A glutamate sits amid the helices that form the binding site on this target, a bacterial Dabb family protein. It offers a binder both a negative charge to pair with and a short hydrocarbon stem to lean against. The binder here is a nanobody (VHH), and numbering runs sequentially along each chain rather than by an antibody scheme.

Target sequence: MFRHCVMFKWADDASDEAKAAVAAGLDELAKMDCVGSFKHGADAGLRDDNYDYVAVADFDSIAAYRTYATDPGHLEMIANVIRPAISSRVAVQYHYDG

Starting nanobody: QVQLQESGGGLVQAGGSLRLSCTTSGFTSSFFRNSWFRQAPGEEREFVGAIIAAIGLKDYADSVKGRFTISRDNAKNTFYLQMNSLKTEDTAVYYCARSRYVRGKLRVTVWGQGTQVTVSS

Modelled complex:
Amino acid sequence: MFRHCVMFKWADDASDEAKAAVAAGLDELAKMDCVGSFKHGADAGLRDDNYDYVAVADFDSIAAYRTYATDPGHLEMIANVIRPAISSRVAVQYHYDG
Amino acid sequence: QVQLQESGGGLVQAGGSLRLSCTTSGFTSSFFRNSWFRQAPGEEREFVGAIIAAIGLKDYADSVKGRFTISRDNAKNTFYLQMNSLKTEDTAVYYCARSRYVRGKLRVTVWGQGTQVTVSS
Repeated sequence: MFRHCVMFKWADDASDEAKAAVAAGLDELAKMDCVGSFKHGADAGLRDDNYDYVAVADFDSIAAYRTYATDPGHLEMIANVIRPAISSRVAVQYHYDG
Repeated sequence: QVQLQESGGGLVQAGGSLRLSCTTSGFTSSFFRNSWFRQAPGEEREFVGAIIAAIGLKDYADSVKGRFTISRDNAKNTFYLQMNSLKTEDTAVYYCARSRYVRGKLRVTVWGQGTQVTVSS
């Protein structure tokens, strides 16, 4: 199993509508056949210096992840929805026994 | 190679309505930012409105808010511009377009060929 974890900080000027659009876009990407489990959510607010939002996607293989990563719809979602709404993005990807 | 083709232009009386269509040949996605622009004679192309269907985003220039509506045919390669309460200043060539953010700026990546709309008084 291969897991892709991404965390965002919202842009200072990101509206509630822009943030909701990111969440809706992640829900649409989760419908892709190459994606297994796909979870996302807002930070719970327990620490002041946490990032704001997380998406965690699971794939049966790196090949399935690469199908997701290079999908033109995914690339358009990043360019048109995520990138305008965020100020920072960090990621960790790792293998695990499922 | 993606192509966009407008249809539905023509002559219409002020106060009337007209519906433009934009058909995509080639790959399409509900995440594309599908846009309408217009260009009056001697002017630059100006933004009219845009839709990202996957997330229900619709955006309009102030000059057309409440009069124009953008929609997309579900599971098809066509999106529309419904123009109501037309004014003579709406006379222009209307272009459909696809856009994307590039280095923090919104840019058109594919232009349609244009369709003439003429609003007579």

All structures and binding changes described here are computational predictions, not experimental observations.

At the start, the nanobody's CDR1 rests F27 on target P72 and F32 on that glutamate, E76, while F31 settles among target G25, E28, L29, G73, E76 and M77. In CDR2, I55 covers target A21, A24 and V81. In CDR3, R100 forms a salt bridge with E76 and lies against target A79, and Y101 meets target P84. Every mutation is made in the nanobody, on the best design so far, and judged against that design.

## Mutant 1: I55V

Predicted affinity is higher with I55V in CDR2. Valine is one carbon smaller but still reaches target A21, A24 and V81. Nearby, binder I52 now meets target N80 and V81, and binder L57 meets A21, so the shorter side chain may let the loop sit closer. V55 is carried forward.

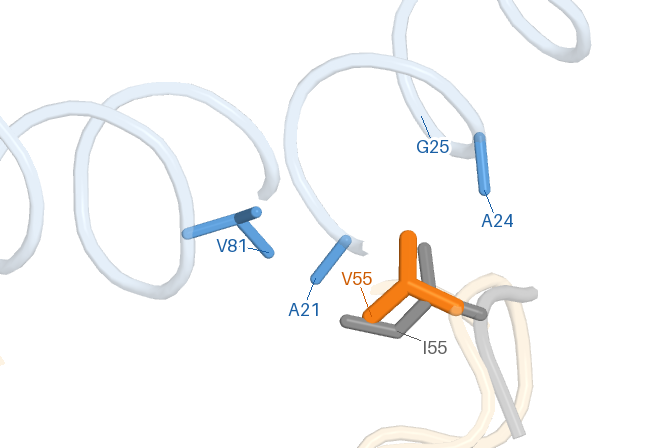
I55V beside target A21, A24, G25 and V81, with the old side chain gray, the new one orange and target residues blue. Here and below, any dashes link polar atoms that lie close in one sampled model; the discussion ignores those that don't recur across predictions.

## Mutant 2: I52T

I52T, also in CDR2, is computed to be strongly unfavorable. The isoleucine lies against target N80 and V81, whereas the mutant has no reliable bound structure. Threonine keeps the branched shape but is shorter and carries a hydroxyl, which probably makes it a poor partner for the nonpolar V81.

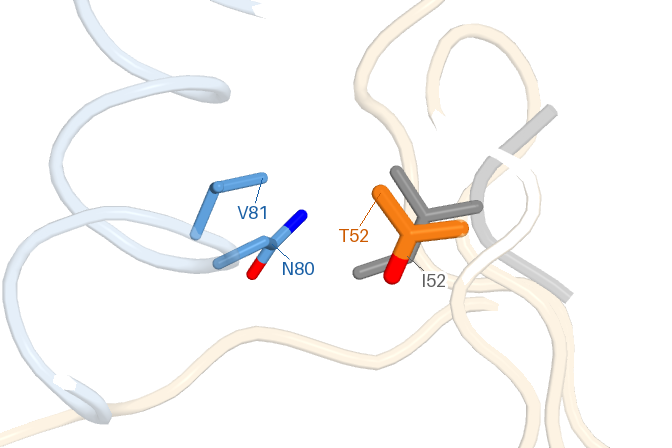
I52T with target N80 and V81.

## Mutant 3: L57V

With L57V in CDR2, predicted affinity is lower. Leucine rests on target A21, which valine only grazes. An alanine projects very little from its helix, so the binder presumably has to supply the reach. L57 stays.

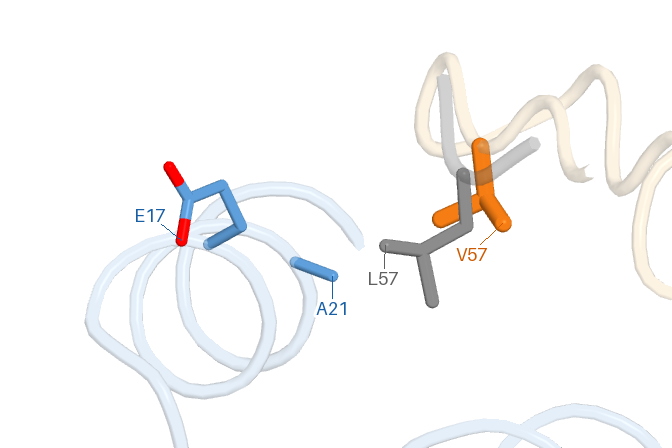
L57V with target E17 and A21.

## Mutant 4: S29I

The CDR1 mutation S29I gives a much lower predicted affinity. Serine just brushes target G73, and the mutant cannot be placed with confidence. A bulky, branched side chain might crowd the helix or distort the loop, but so light a contact does not establish the cause.

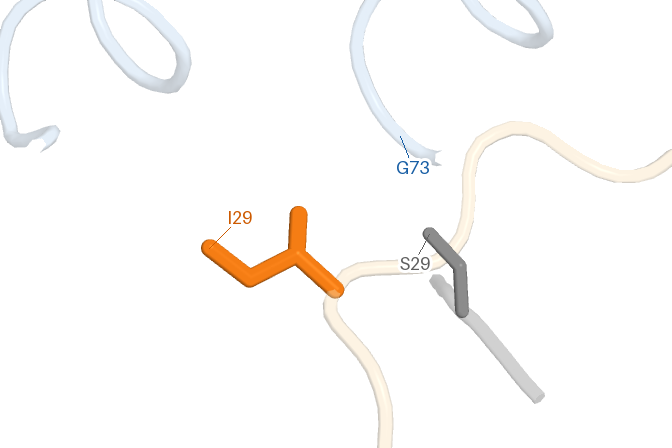
S29I overlaid on the earlier design's pose, with target G73.

## Mutant 5: R33S

R33S in CDR1 is computed to be very unfavorable. Arginine makes only glancing contact with target N80, yet with serine no dependable binding mode emerges. That contact hardly explains the loss; perhaps the long side chain also supports the surrounding loops.

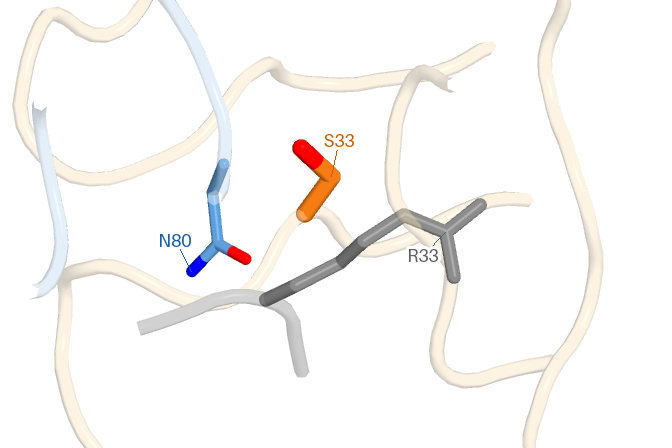
R33S with target N80.

## Mutant 6: R33Y

Predicted affinity is much lower for R33Y. The arginine's light touch on target N80 again gives way to an uncertain complex. Bulk alone is apparently not enough here, and a rigid ring may not fit where a flexible chain does.

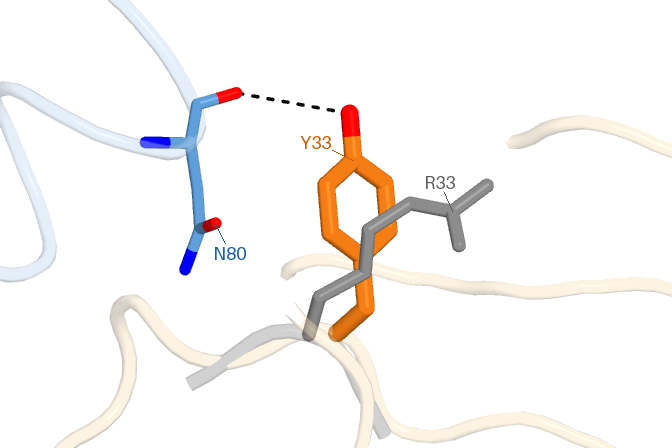
R33Y with target N80.

## Mutant 7: Y101I

In CDR3, Y101I is computed to be favorable. Tyrosine lies against target P84 and makes a backbone hydrogen bond to N80. Isoleucine keeps the proline contact and loses that bond, while the neighboring binder R100 gains its own hydrogen bond to N80. A compact aliphatic group seems sufficient for the proline ring, and may let the arginine settle better. I101 joins V55 in the best design so far.

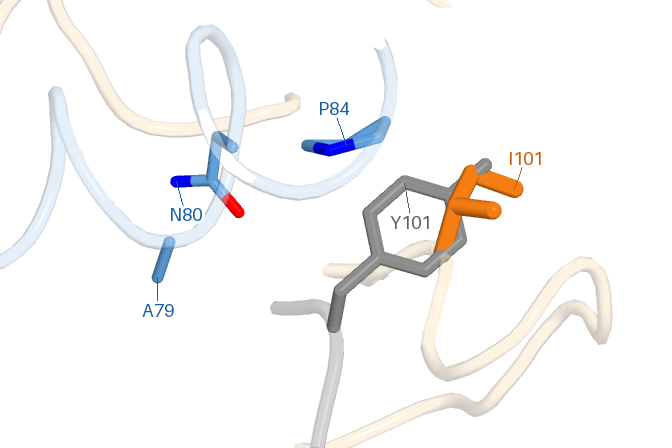
Y101I with target A79, N80 and P84.

## Mutant 8: R33K

R33K lowers predicted affinity. Lysine keeps the positive charge and sits more closely against target N80 than arginine does, and binder I101 gains a backbone hydrogen bond to that asparagine. However, binder R100 loses its bond to N80, and binder V55 comes away from target V81. These losses plausibly outweigh the gains, and R33 is kept.

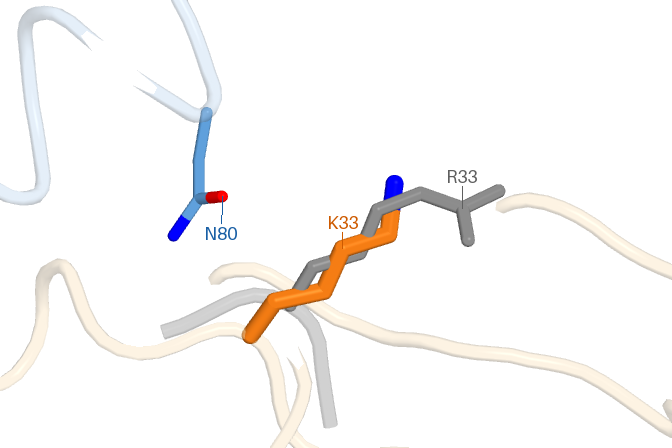
R33K with target N80.

## Mutant 9: K58T

The computed effect of K58T, in CDR2, is unfavorable. Neither lysine nor threonine touches the target consistently, but binder V55 loses target V81 and binder R100 loses its hydrogen bond to N80. The effect looks indirect, possibly a shift in how the loops are seated.

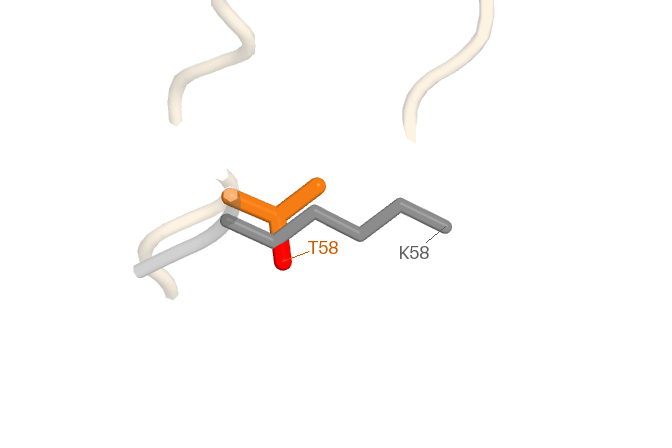
K58T, with no target residue near enough to draw.

## Mutant 10: T28S

For T28S in CDR1, predicted affinity is lower. This position has no lasting contact with the target before or after, yet the hydrogen bond from binder R100 to target N80 disappears. Threonine's methyl group may help shape the loop, though the contacts give no direct explanation.

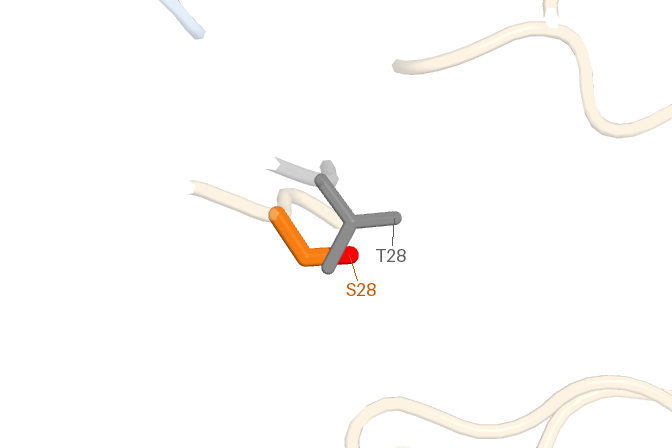
T28S, with no target residue close enough to be shown.

## Mutant 11: F31S

F31S in CDR1 is computed to be highly unfavorable. In the best design so far, the phenylalanine spans target G25, E28 and L29 on one helical stretch and G73, E76 and M77 on another, and makes a backbone hydrogen bond to N80. The serine mutant finds no convincing placement. Glycines leave room on a helix surface for a large ring, and serine probably leaves that hollow empty, with L29 and M77 uncovered.

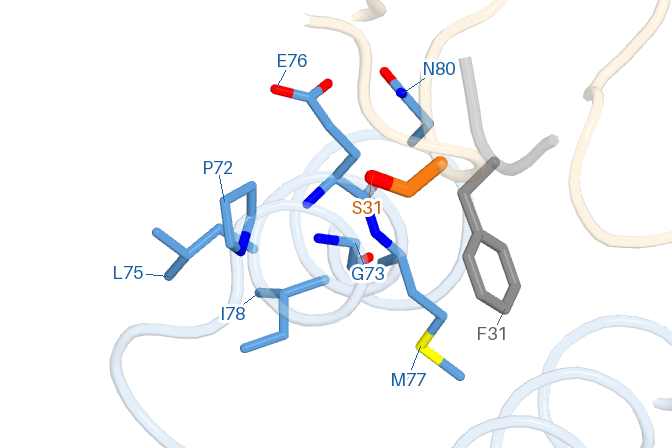
F31S overlaid on the earlier design's pose, with target P72, G73, L75, E76, M77, I78 and N80.

## Mutant 12: I52S

Predicted affinity is far lower with I52S. Where isoleucine lies against target N80 and V81, serine leaves the bound arrangement in doubt. As with threonine, a small polar side chain appears unable to replace the hydrocarbon surface.

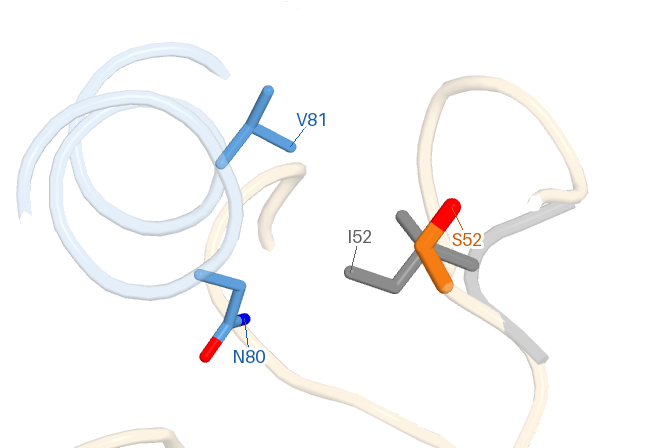
I52S overlaid on the earlier design's pose, with target N80 and V81.

## Mutant 13: R33L

R33L leaves predicted affinity essentially unchanged. Leucine makes fuller contact with target N80 than arginine does, and binder I101 now both touches N80 and makes a backbone hydrogen bond to it. In exchange, binder F31 and R100 lose their hydrogen bonds to N80, and F31 loses contact with target E76.

The changes seem to cancel. Since leucine matches arginine while lysine falls short, position 33 probably depends more on shape than on charge. The best design so far retains R33.

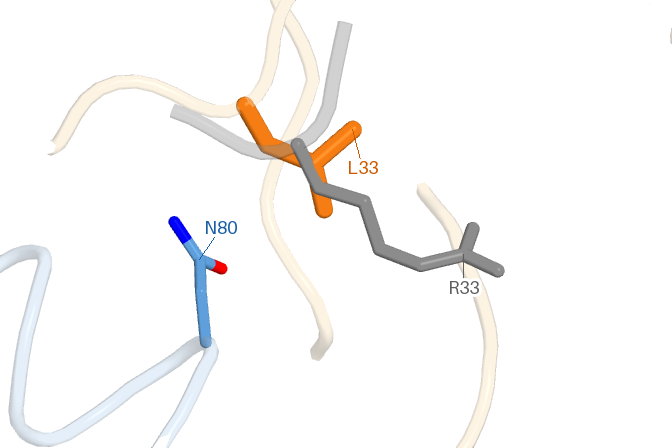
R33L with target N80.

## Mutant 14: I52V

I52V is computed to be strongly unfavorable. Valine only skims target N80 and V81, which isoleucine covers. Binder R33 draws closer to N80, but binder L57 loses a contact with target E17 and binder R100 loses its hydrogen bond to N80. Valine is nonpolar, so polarity cannot be the whole story at position 52. All three replacements are shorter than isoleucine, which points to reach.

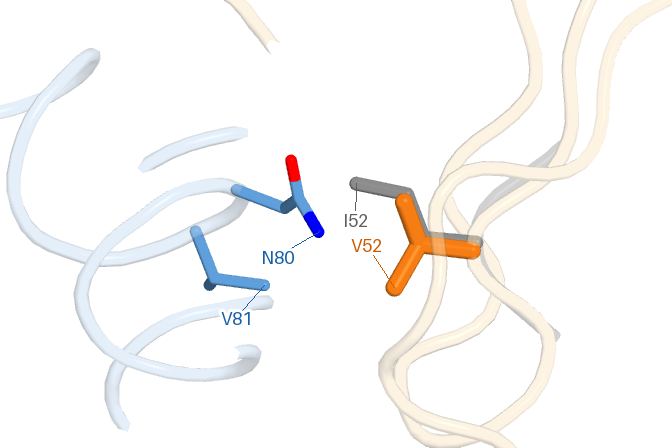
I52V with target N80 and V81.

## Mutant 15: F32R

With F32R in CDR1, predicted affinity is much lower. Arginine lies against target E76 as phenylalanine does and even adds a salt bridge, so the contacts do not account for the result. E76 already pairs with binder R100, and another positive charge there may cost more in lost hydration and repulsion than it returns.

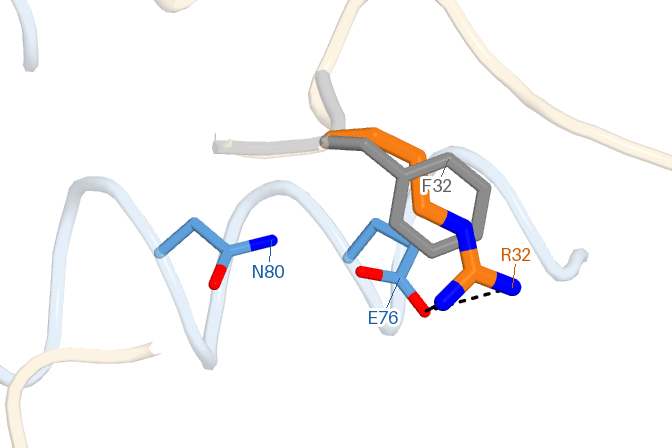
F32R with target E76 and N80.

## Mutant 16: F32I

F32I gives a higher predicted affinity. Isoleucine preserves the phenylalanine's contact with target E76, and binder F27 now reaches that glutamate too. A smaller side chain that is still nonpolar may cover the glutamate's stem while making room for the F27 ring. I32 is carried forward.

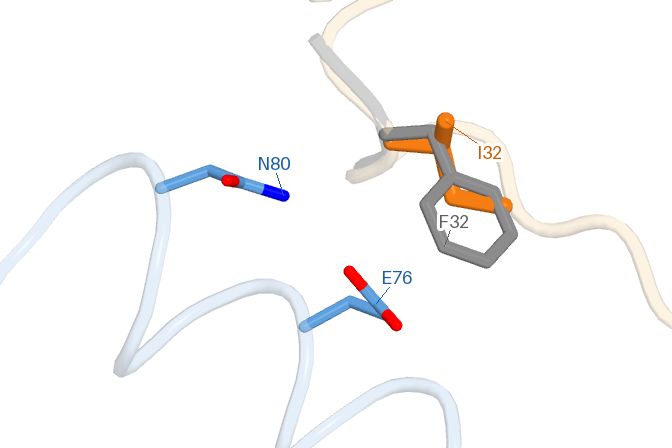
F32I with target E76 and N80.

## The resulting design

The best design overall combines I55V, Y101I and F32I. Its predicted affinity is much higher than that of the starting nanobody, and its interface is modelled with confidence.

Final sequence: QVQLQESGGGLVQAGGSLRLSCTTSGFTSSFIRNSWFRQAPGEEREFVGAIIAAVGLKDYADSVKGRFTISRDNAKNTFYLQMNSLKTEDTAVYYCARSRIVRGKLRVTVWGQGTQVTVSS

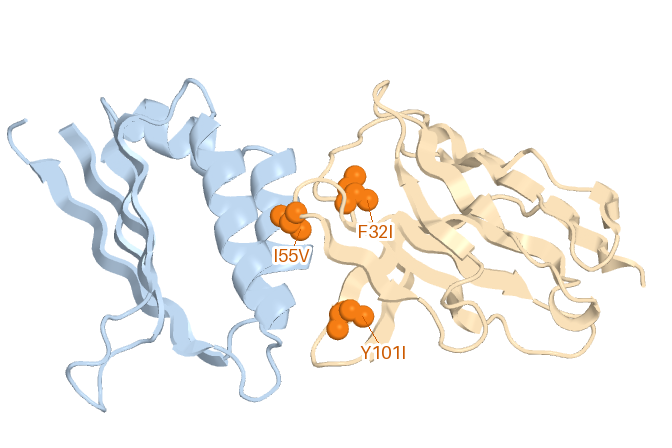
The whole final complex, with the target pale blue, the nanobody pale orange and the mutated side chains I32, V55 and I101 as orange spheres.

## What this target wants from a binder

The predictions favor closely fitted nonpolar side chains around a salt bridge. In CDR1, that means a large ring at 31 to span target G25, E28, L29, E76 and M77, a compact hydrophobe at 32 against E76, and F27 over P72 and E76. In CDR3, R100 supplies the charge partner for E76, although neither it nor F27 is tested by mutation. Isoleucine is preferred to tyrosine at 101, perhaps indirectly, since its contact with target P84 is not evident in the final model.

In CDR2, length appears decisive. The predictions favor isoleucine at 52 against target N80 and V81, the shorter valine at 55 against A21, A24 and V81, and leucine at 57 against E17 and A21. Back in CDR1, position 33 also borders target N80 and accepts arginine or leucine, with lysine worse and serine or tyrosine far worse.

The computed results argue against shrinking binder positions 31, 52 or 57, putting a bulky isoleucine at 29, or placing arginine at 32 for the sake of another salt bridge. They also favor keeping T28 and K58, where the mutations tried lower predicted affinity even though neither residue steadily touches the target.